Scientist: The target is the IS66 family insertion sequence element accessory protein TnpB, from Alphaproteobacteria.

Target sequence: MLMPSQGVRILVATRPVDFRKGHDGLASMVQSALAQDPFTGTVFVFRAKRADRMKILFWDGSGLVMTYKRLEKNSFIWPAIRDGVITLNSPQFEALFAGLDWRRVRSLEPRRPAAAE

Starting minibinder: DWLLKYLNSPLNKLKILLSRAVRAEGKSLKSPDEAIALLKKLGVYSEEYERIIRENDITVEYDPDRFGIATVHVKNQ

Predicted starting complex, target first:
């Protein structure tokens, strides 16, 4: 790992997962179902069958961290349920996490980045 | 917001870098001096990383019995 590169890689699993799984269960699924290494610092985002809840799993170098968010009223706007994962950039992830339409967030190559989208 | 700030912090970037490097070598780092030496060997040393390693007494434990996970120990965590 020599590249200080592009920041954190964020992957969203498009198929719902069983939210009764804990840290080890989700890490095992990352390995077996997504063919990814859960211990690299990549942020994995999961949806349940119900679209109003989200789990996030990542290895921070010293432990597996799992964060759980449930919206009180609305649902998250998830990508279509398909094979594997999709990659989000940081602004797209922030929109998804906030329950906003991440698809309207564009990753631009401007002369200067926009302050807001 | 807090998540991305945490993930992009110099401490967290360093923890991930050391964890990955130790996994590749298969060998623990038992002291800050060993961690600094490894960063220099890999060509990723910086004064900021050295400061973080020394201030936090960073070591890394390699666990071959658990898929070769390399756990970074930070004295203040």
């Amino acid at each position: 790992m020599l590249m200080p590169s592009q920041g954190v890689r964020i992957l969203v699993a498009t198929r719902p997962v069983d939210f009764r799984k804990g840290h080890d269960g989700l890490a095992s699924m990352v390995q077996s179902a997504l063919a990814q290494d859960p211990f690299t610092g990549t942020v994995f985002v999961f949806r349940a069958k119900r679209a109003d809840r989200m789990k996030i799993l990542f290895w921070d170098g010293s432990g597996l961290v799992m964060t759980y968010k449930r919206l009180e009223k609305n649902s998250f706007i998830w990508p279509a349920i398909r094979d594997g994962v999709i990659t989000l950039n940081s602004p797209q992830f922030e929109a998804l996490f906030a329950g906003l339409d991440w698809r309207r967030v564009r990753s631009l190559e401007p002369r200067r980045p926009a302050a807001a989208e | 917001d807090w998540l991305l700030k945490y993930l992009n912090s110099p401490l967290n970037k360093l923890k991930i870098l050391l964890s990955r490097a130790v996994r590749a070598e298969g060998k623990s780092l038992k002291s800050p001096d060993e961690a600094i030496a490894l960063l220099k060997k890999l060509g990723v040393y910086s004064e900021e990383y050295e400061r973080i390693i020394r201030e936090n007494d960073i070591t890394v434990e390699y666990d071959p019995d658990r898929f070769g996970i390399a756990t970074v120990h930070v004295k203040n965590q």

Every structure and effect on binding here is a model's prediction, presumably reasonable but not measured.

The first trial is S19D, in the binder's second helix, where the serine hydrogen-bonds to target W59. What is your verdict on binding?

Colleague: Strongly unfavourable; predicted binding goes far down. The model cannot place this variant on the target with confidence. Possibly a site that suits a small, neutral hydroxyl has trouble accommodating a charged carboxylate. The starting design remains the parent sequence.

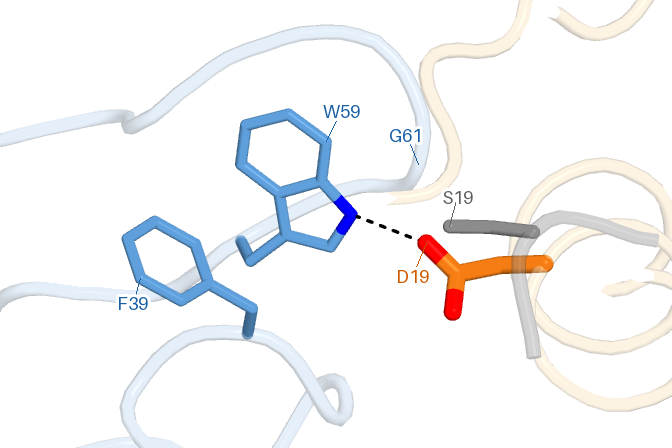
Binder substitution S19D beside target F39, W59 and G61, with the old side chain gray, the new one orange and the target's residues blue. Each close-up shows one of several predicted models, with close polar atoms joined by dashes; the description keeps to bonds found in a majority of the models.

Scientist: One turn along that helix, binder R23 forms a salt bridge with target D37. Say whether R23G raises binding.

Colleague: It doesn't; it lowers predicted binding, and no reliable bound arrangement emerges. Glycine removes the positive charge and tends to loosen a helix, and either could explain the loss. R23 stays.

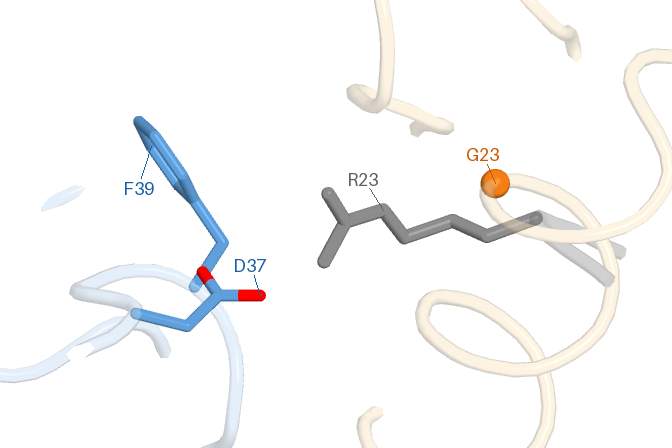
Binder substitution R23G, with target D37 and F39.

Scientist: L3M+R23L changes that same arginine along with L3, which lies in the binder's first helix against target I56, F58 and F93. What does the pair do to affinity?

Colleague: Lowers it, by prediction, so neither is kept. The modelled complex is too uncertain to show new contacts. Leucine cannot form a salt bridge with target D37, which fits the glycine result, but the more flexible methionine may also contribute.

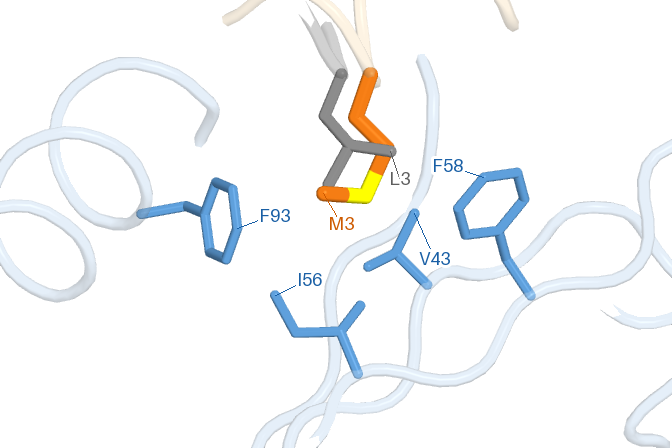
Binder substitution L3M among target V43, I56, F58 and F93.

Scientist: Q77, at the binder's C-terminus, has no lasting contact with the target. Explain briefly how Q77E changes binding.

Colleague: It leaves predicted binding about as it is. The glutamate hydrogen-bonds to target S62 but also sits near the negative charge of target D60, so attraction and repulsion may cancel. The parent sequence keeps Q77.

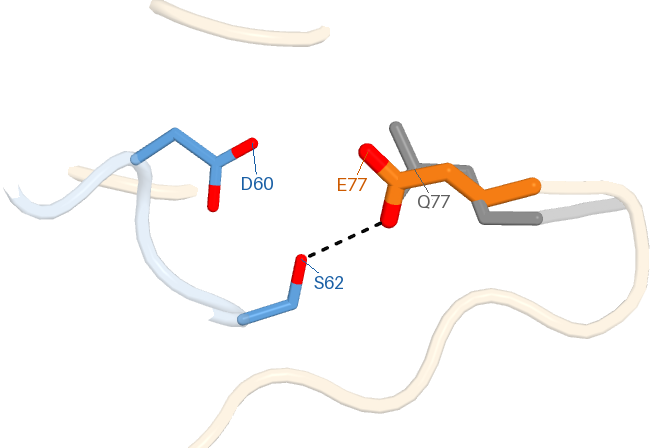
Binder substitution Q77E near target D60 and S62.

Scientist: Binder K15, in the second helix, forms a salt bridge with target D60, rests against G61 and hydrogen-bonds to S62. Can K15N be regarded as beneficial?

Colleague: No, it is predicted to be detrimental, and the binder's placement becomes uncertain. Asparagine is shorter and uncharged, so it probably cannot reproduce the way lysine engages this target loop. K15 is retained.

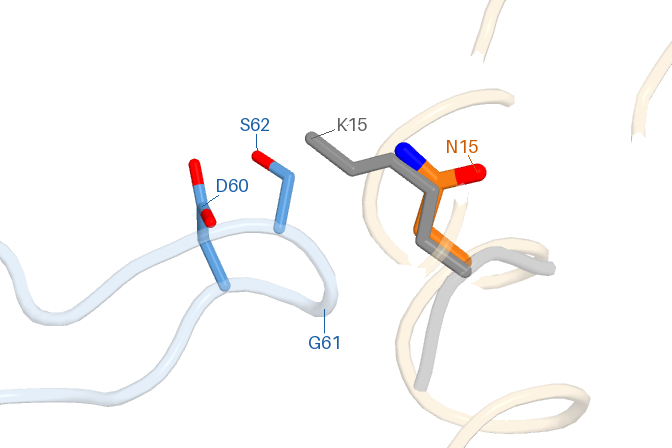
Binder substitution K15N beside target D60, G61 and S62.

Scientist: Binder L3 touches target I56, F58 and F93, while V72, in the binder's second strand, lies against target G61 and shares a backbone hydrogen bond with it. What verdict would you give L3Y+V72Q?

Colleague: Unfavourable; computed binding goes down, with no trustworthy complex to inspect. Tyrosine might crowd the hydrophobic patch, or glutamine might disturb the strand's fit, but this trial cannot separate them. Both are dropped.

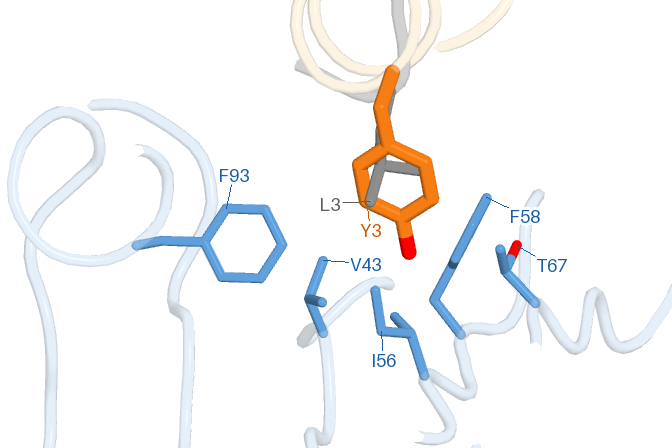
Binder substitution L3Y, with target V43, I56, F58, T67 and F93.

Scientist: Neither L17, in the binder's second helix, nor its terminal Q77 touches the target consistently. Say whether L17W+Q77S raises binding.

Colleague: It doesn't; predicted binding is essentially flat. W17 hydrogen-bonds to the backbone of target L2 and lies against M3 and P4, while S77 stays unengaged. Binder K13 and Y49 also reach target P4. However, binder L4 loses target F93, and binder I16 and I69 lose target W59, so the gains may be offset. The parent sequence is unchanged.

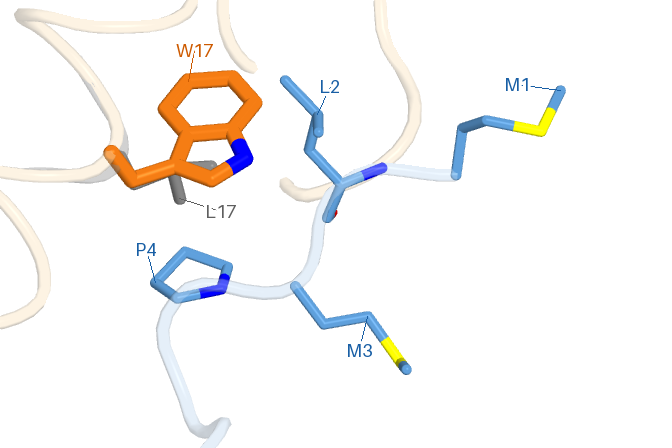
Binder substitution L17W beside target M1, L2, M3 and P4.

Scientist: What does L3I alone do to affinity? It replaces the binder leucine that sits against target I56, F58 and F93.

Colleague: Raises it greatly in the prediction, and this becomes the parent sequence. I3 keeps target I56 and F58 but gives up F93. Meanwhile, binder L4 gains target V8 and I10, and binder L7 gains target D60. Isoleucine is the same size as leucine but branches nearer the backbone, which may let the whole helix settle more snugly. The benefit of a substitution can lie in what its neighbours are then able to touch.

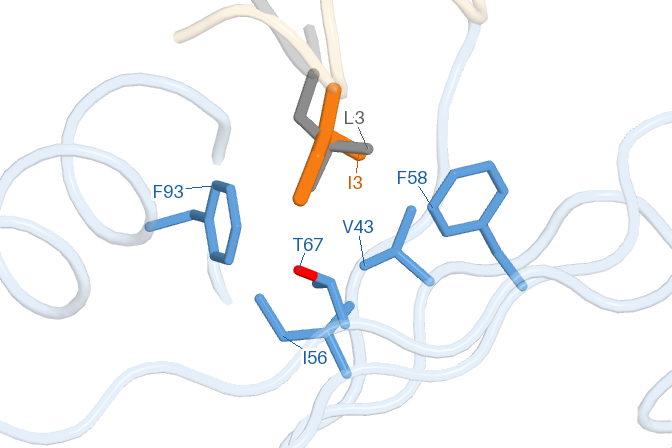
Binder substitution L3I among target V43, I56, F58, T67 and F93.

Scientist: In this parent sequence, the binder's N-terminal D1 rests on target F93 and E94, and its second-strand A70 grazes target W59 and G61. Can D1E+A70V be regarded as beneficial?

Colleague: No, it is computed to be highly detrimental, and the model finds no convincing way to dock it. Glutamate keeps a negative charge near target E94, while valine adds bulk where there may be little room. Either could be responsible, and neither is carried forward.

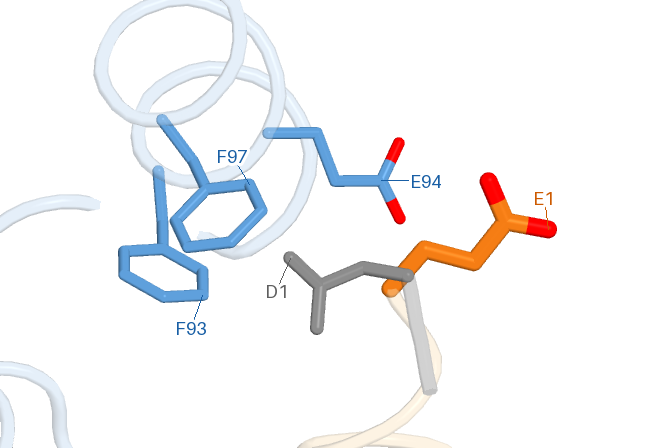
Binder substitution D1E near target F93, E94 and F97.

Scientist: K15R replaces the binder lysine that engages target D60, G61 and S62. What is your verdict?

Colleague: Very unfavourable; predicted binding falls steeply. Arginine preserves the salt bridge to target D60 and the hydrogen bond to S62, but no longer lies against G61. Binder V72 also loses its backbone hydrogen bond to target S62, although binder F67 gains target F39. I infer that this loop needs lysine's shape as well as its charge, and K15 stays.

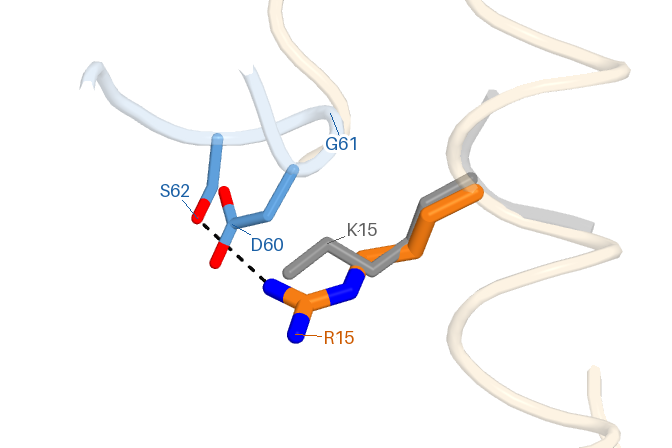
Binder substitution K15R, with target D60, G61 and S62.

Scientist: Binder L17 and the binder loop residue F67 both lack a stable target contact. Explain how L17W+F67K changes binding.

Colleague: It boosts predicted binding, and both enter the parent sequence. W17 again meets target M3 and P4 and hydrogen-bonds to the L2 backbone, while K67 only brushes target Q31. Binder R23 gains a hydrogen bond to the backbone of target F39, binder V44 reaches target M3, and binder D1 loses target E94.

The tryptophan's contacts make it a tempting explanation, but it gave no predicted gain alongside Q77S, before L3I was present. The credit cannot go to either substitution alone.

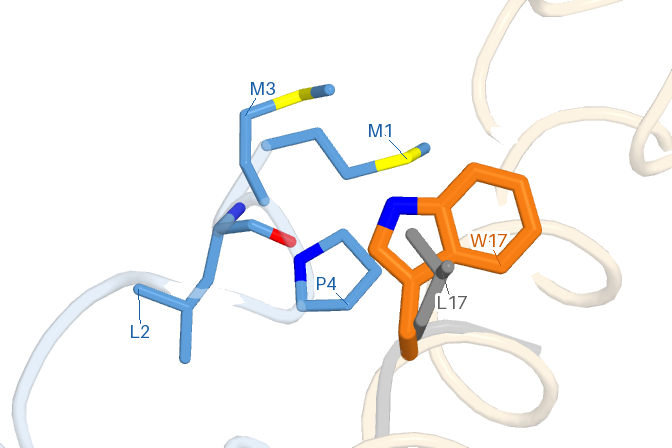
Binder substitution L17W, with target M1, L2, M3 and P4.

Scientist: Say whether S19I raises binding, given that the binder's serine hydrogen-bonds to target W59.

Colleague: It doesn't; it lowers modelled binding sharply. I19 touches target G61, and the serine's hydrogen bond is gone. Binder K15 trades its salt bridge with target D60 for a hydrogen bond to that residue's backbone, and binder L4 and L7 lose target V8 and D60, respectively. A new backbone hydrogen bond from binder A70 to target W59 apparently cannot compensate. Together with S19D, this suggests a need for a small, neutral, polar side chain. Serine stays.

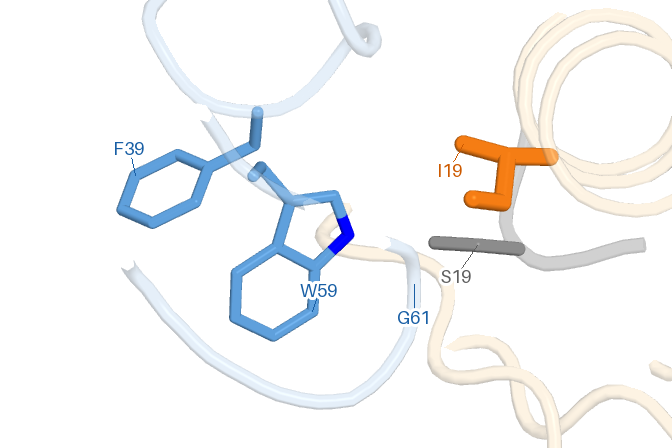
Binder substitution S19I beside target F39, W59 and G61.

Scientist: Binder A70 makes only glancing contact with target W59 and G61. What does A70S do to affinity?

Colleague: Lowers it greatly, according to the model. Serine touches the same residues just as lightly, but binder I69 loses target W59, and binder V72 loses its backbone hydrogen bond to target S62. The serine's own contacts don't explain the drop; perhaps its hydroxyl shifts the strand. The parent sequence keeps alanine.

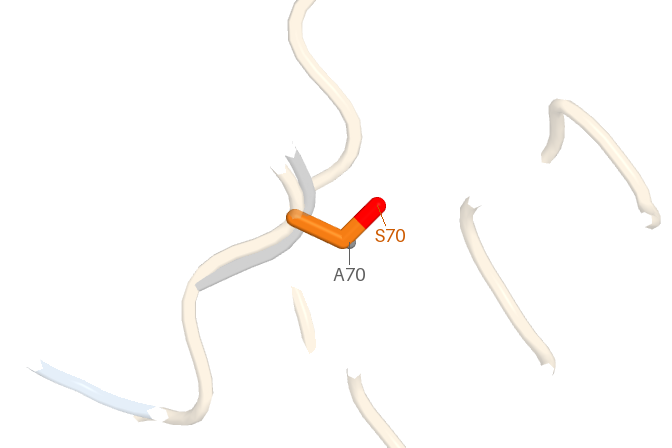
Binder substitution A70S, with no target residue close enough to be drawn.

Scientist: Binder D1 now lies against target F93 and F97. Explain how D1S changes binding.

Colleague: It boosts computed binding and joins the parent sequence. S1 hydrogen-bonds to target E94 through both backbone and side chain while still touching F97, and binder L4 gains contact with target E94. Replacing a carboxylate with a hydroxyl probably removes repulsion from that glutamate and supplies it with a hydrogen-bond donor.

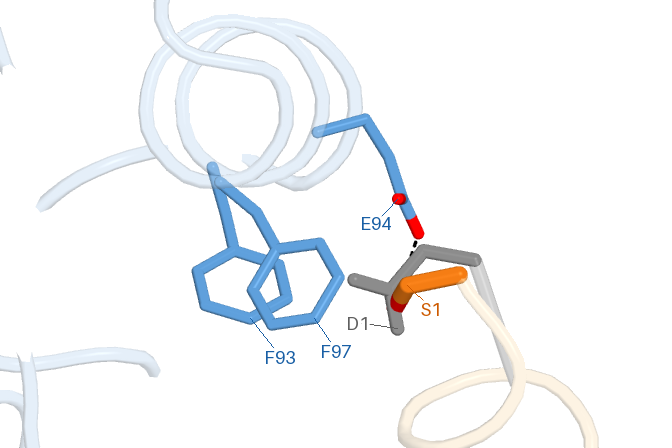
Binder substitution D1S near target F93, E94 and F97.

Scientist: Binder I3 contacts target I56 and F58, and binder V72 rests on target G61, with backbone hydrogen bonds to G61 and S62. Can I3F+V72Q be regarded as beneficial?

Colleague: No, it is predicted to be severely detrimental. F3 reaches target F93 and F97 as well as I56 and F58, but binder W2 loses target F58, and binder L4 loses target V8 and S90. Q72 has no stable hold on the target. New hydrogen bonds from binder K13 and A70 to the backbones of target S5 and G61 do not rescue the design.

The larger ring may displace its neighbours, or glutamine may unseat the strand. V72Q appears in both losing pairs with an aromatic residue at binder position 3, so the blame is unresolved. Neither is kept.

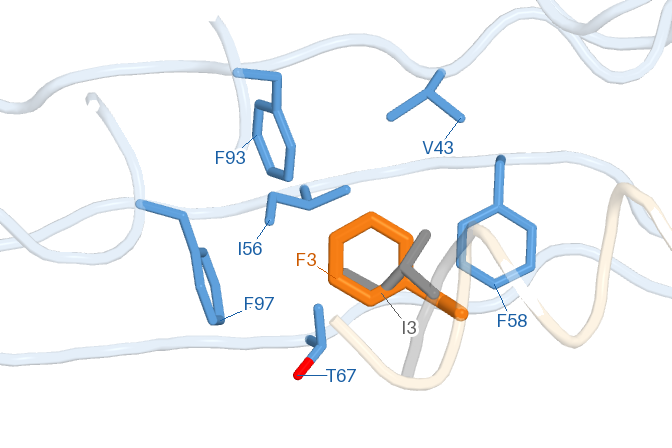
Binder substitution I3F among target V43, I56, F58, T67, F93 and F97.

Scientist: Y49, in the binder's fourth helix, leans on target P4. What verdict would you give Y49F?

Colleague: Neutral; expected binding is roughly flat. Phenylalanine no longer touches the target consistently, which suggests that this contact with P4 contributes little. Y49 remains in the parent sequence.

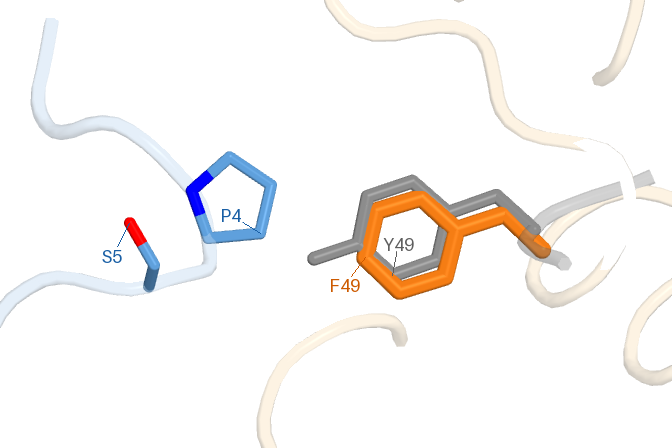
Binder substitution Y49F near target P4 and S5.

Scientist: What does K15V do to affinity? The binder's lysine engages target D60, G61 and S62.

Colleague: Lowers it greatly, by prediction. Valine still touches target G61 but cannot form the salt bridge or the side-chain hydrogen bond. Binder V72 also loses its backbone bond to target S62, although binder K13 gains a hydrogen bond to the backbone of target S5. Lysine seems to be the only residue tried here with both the charge and the fit, and it stays.

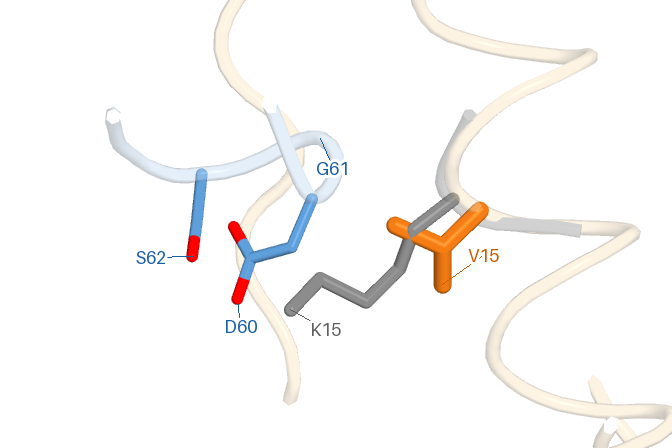
Binder substitution K15V beside target D60, G61 and S62.

Scientist: Binder R20, in the second helix, contacts target L2 and T40, and binder V44, in a loop, contacts target M3 and P4. Say whether R20N+V44R raises binding.

Colleague: It doesn't; predicted binding is about the same. N20 hydrogen-bonds to the backbone of target T40, while R44 only skims target P4. Binder K13 loses target P4, and binder W17 loses target M1 and M3. The new bond may balance those losses, or the packing around the target's N-terminus may count for little. The parent sequence keeps R20 and V44.

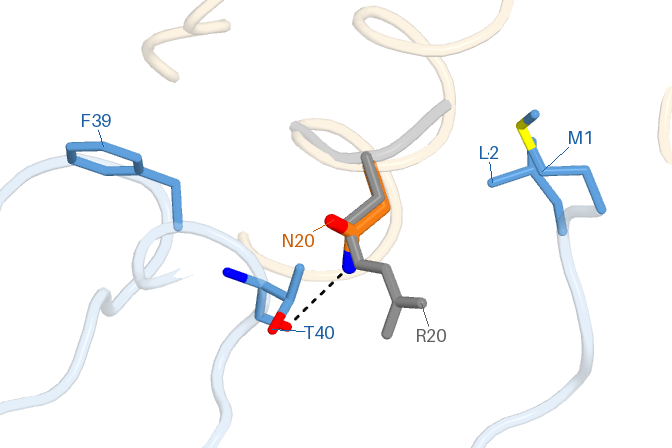
Binder substitution R20N, with target M1, L2, F39 and T40.

Scientist: Which design is best overall?

Colleague: The one carrying D1S+L3I+L17W+F67K, which has a confidently modelled interface and is predicted to bind far better than the start.

Final sequence: SWILKYLNSPLNKLKIWLSRAVRAEGKSLKSPDEAIALLKKLGVYSEEYERIIRENDITVEYDPDRKGIATVHVKNQ

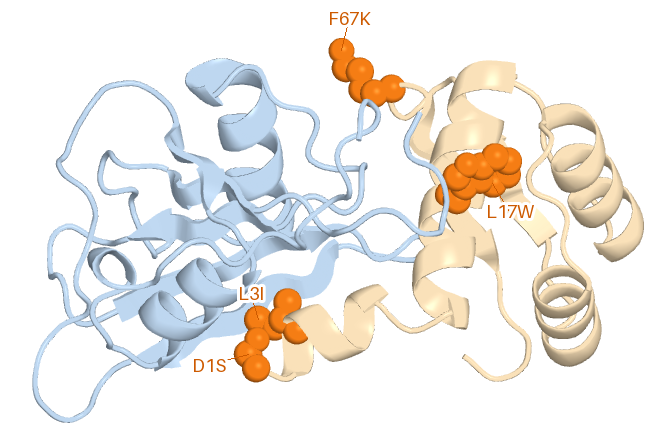
The whole final complex, with the target pale blue, the binder pale orange and the side chains that differ from the start as orange spheres.

Scientist: What does this target want from a binder?

Colleague: The predictions favour a hydrophobic first-helix face, with binder W2, I3, L4, Y6 and L7 covering the patch around target F58. Isoleucine does best of the residues tried at position 3, and serine at position 1 suits target E94.

In the second helix, they favour lysine at 15 for target D60 through S62, serine at 19 for target W59 and arginine at 23 for target D37. Binder W17 extends the interface to the target's N-terminus, though a predicted gain appears only when it comes with K67. In the binder's second strand, they favour keeping alanine at 70 and the backbone bonds of V72.

They argue against replacing binder K15, even with arginine, adding bulk or charge at 19, or adding a hydroxyl at 70. Extra contacts seem to help little when they cost established ones elsewhere.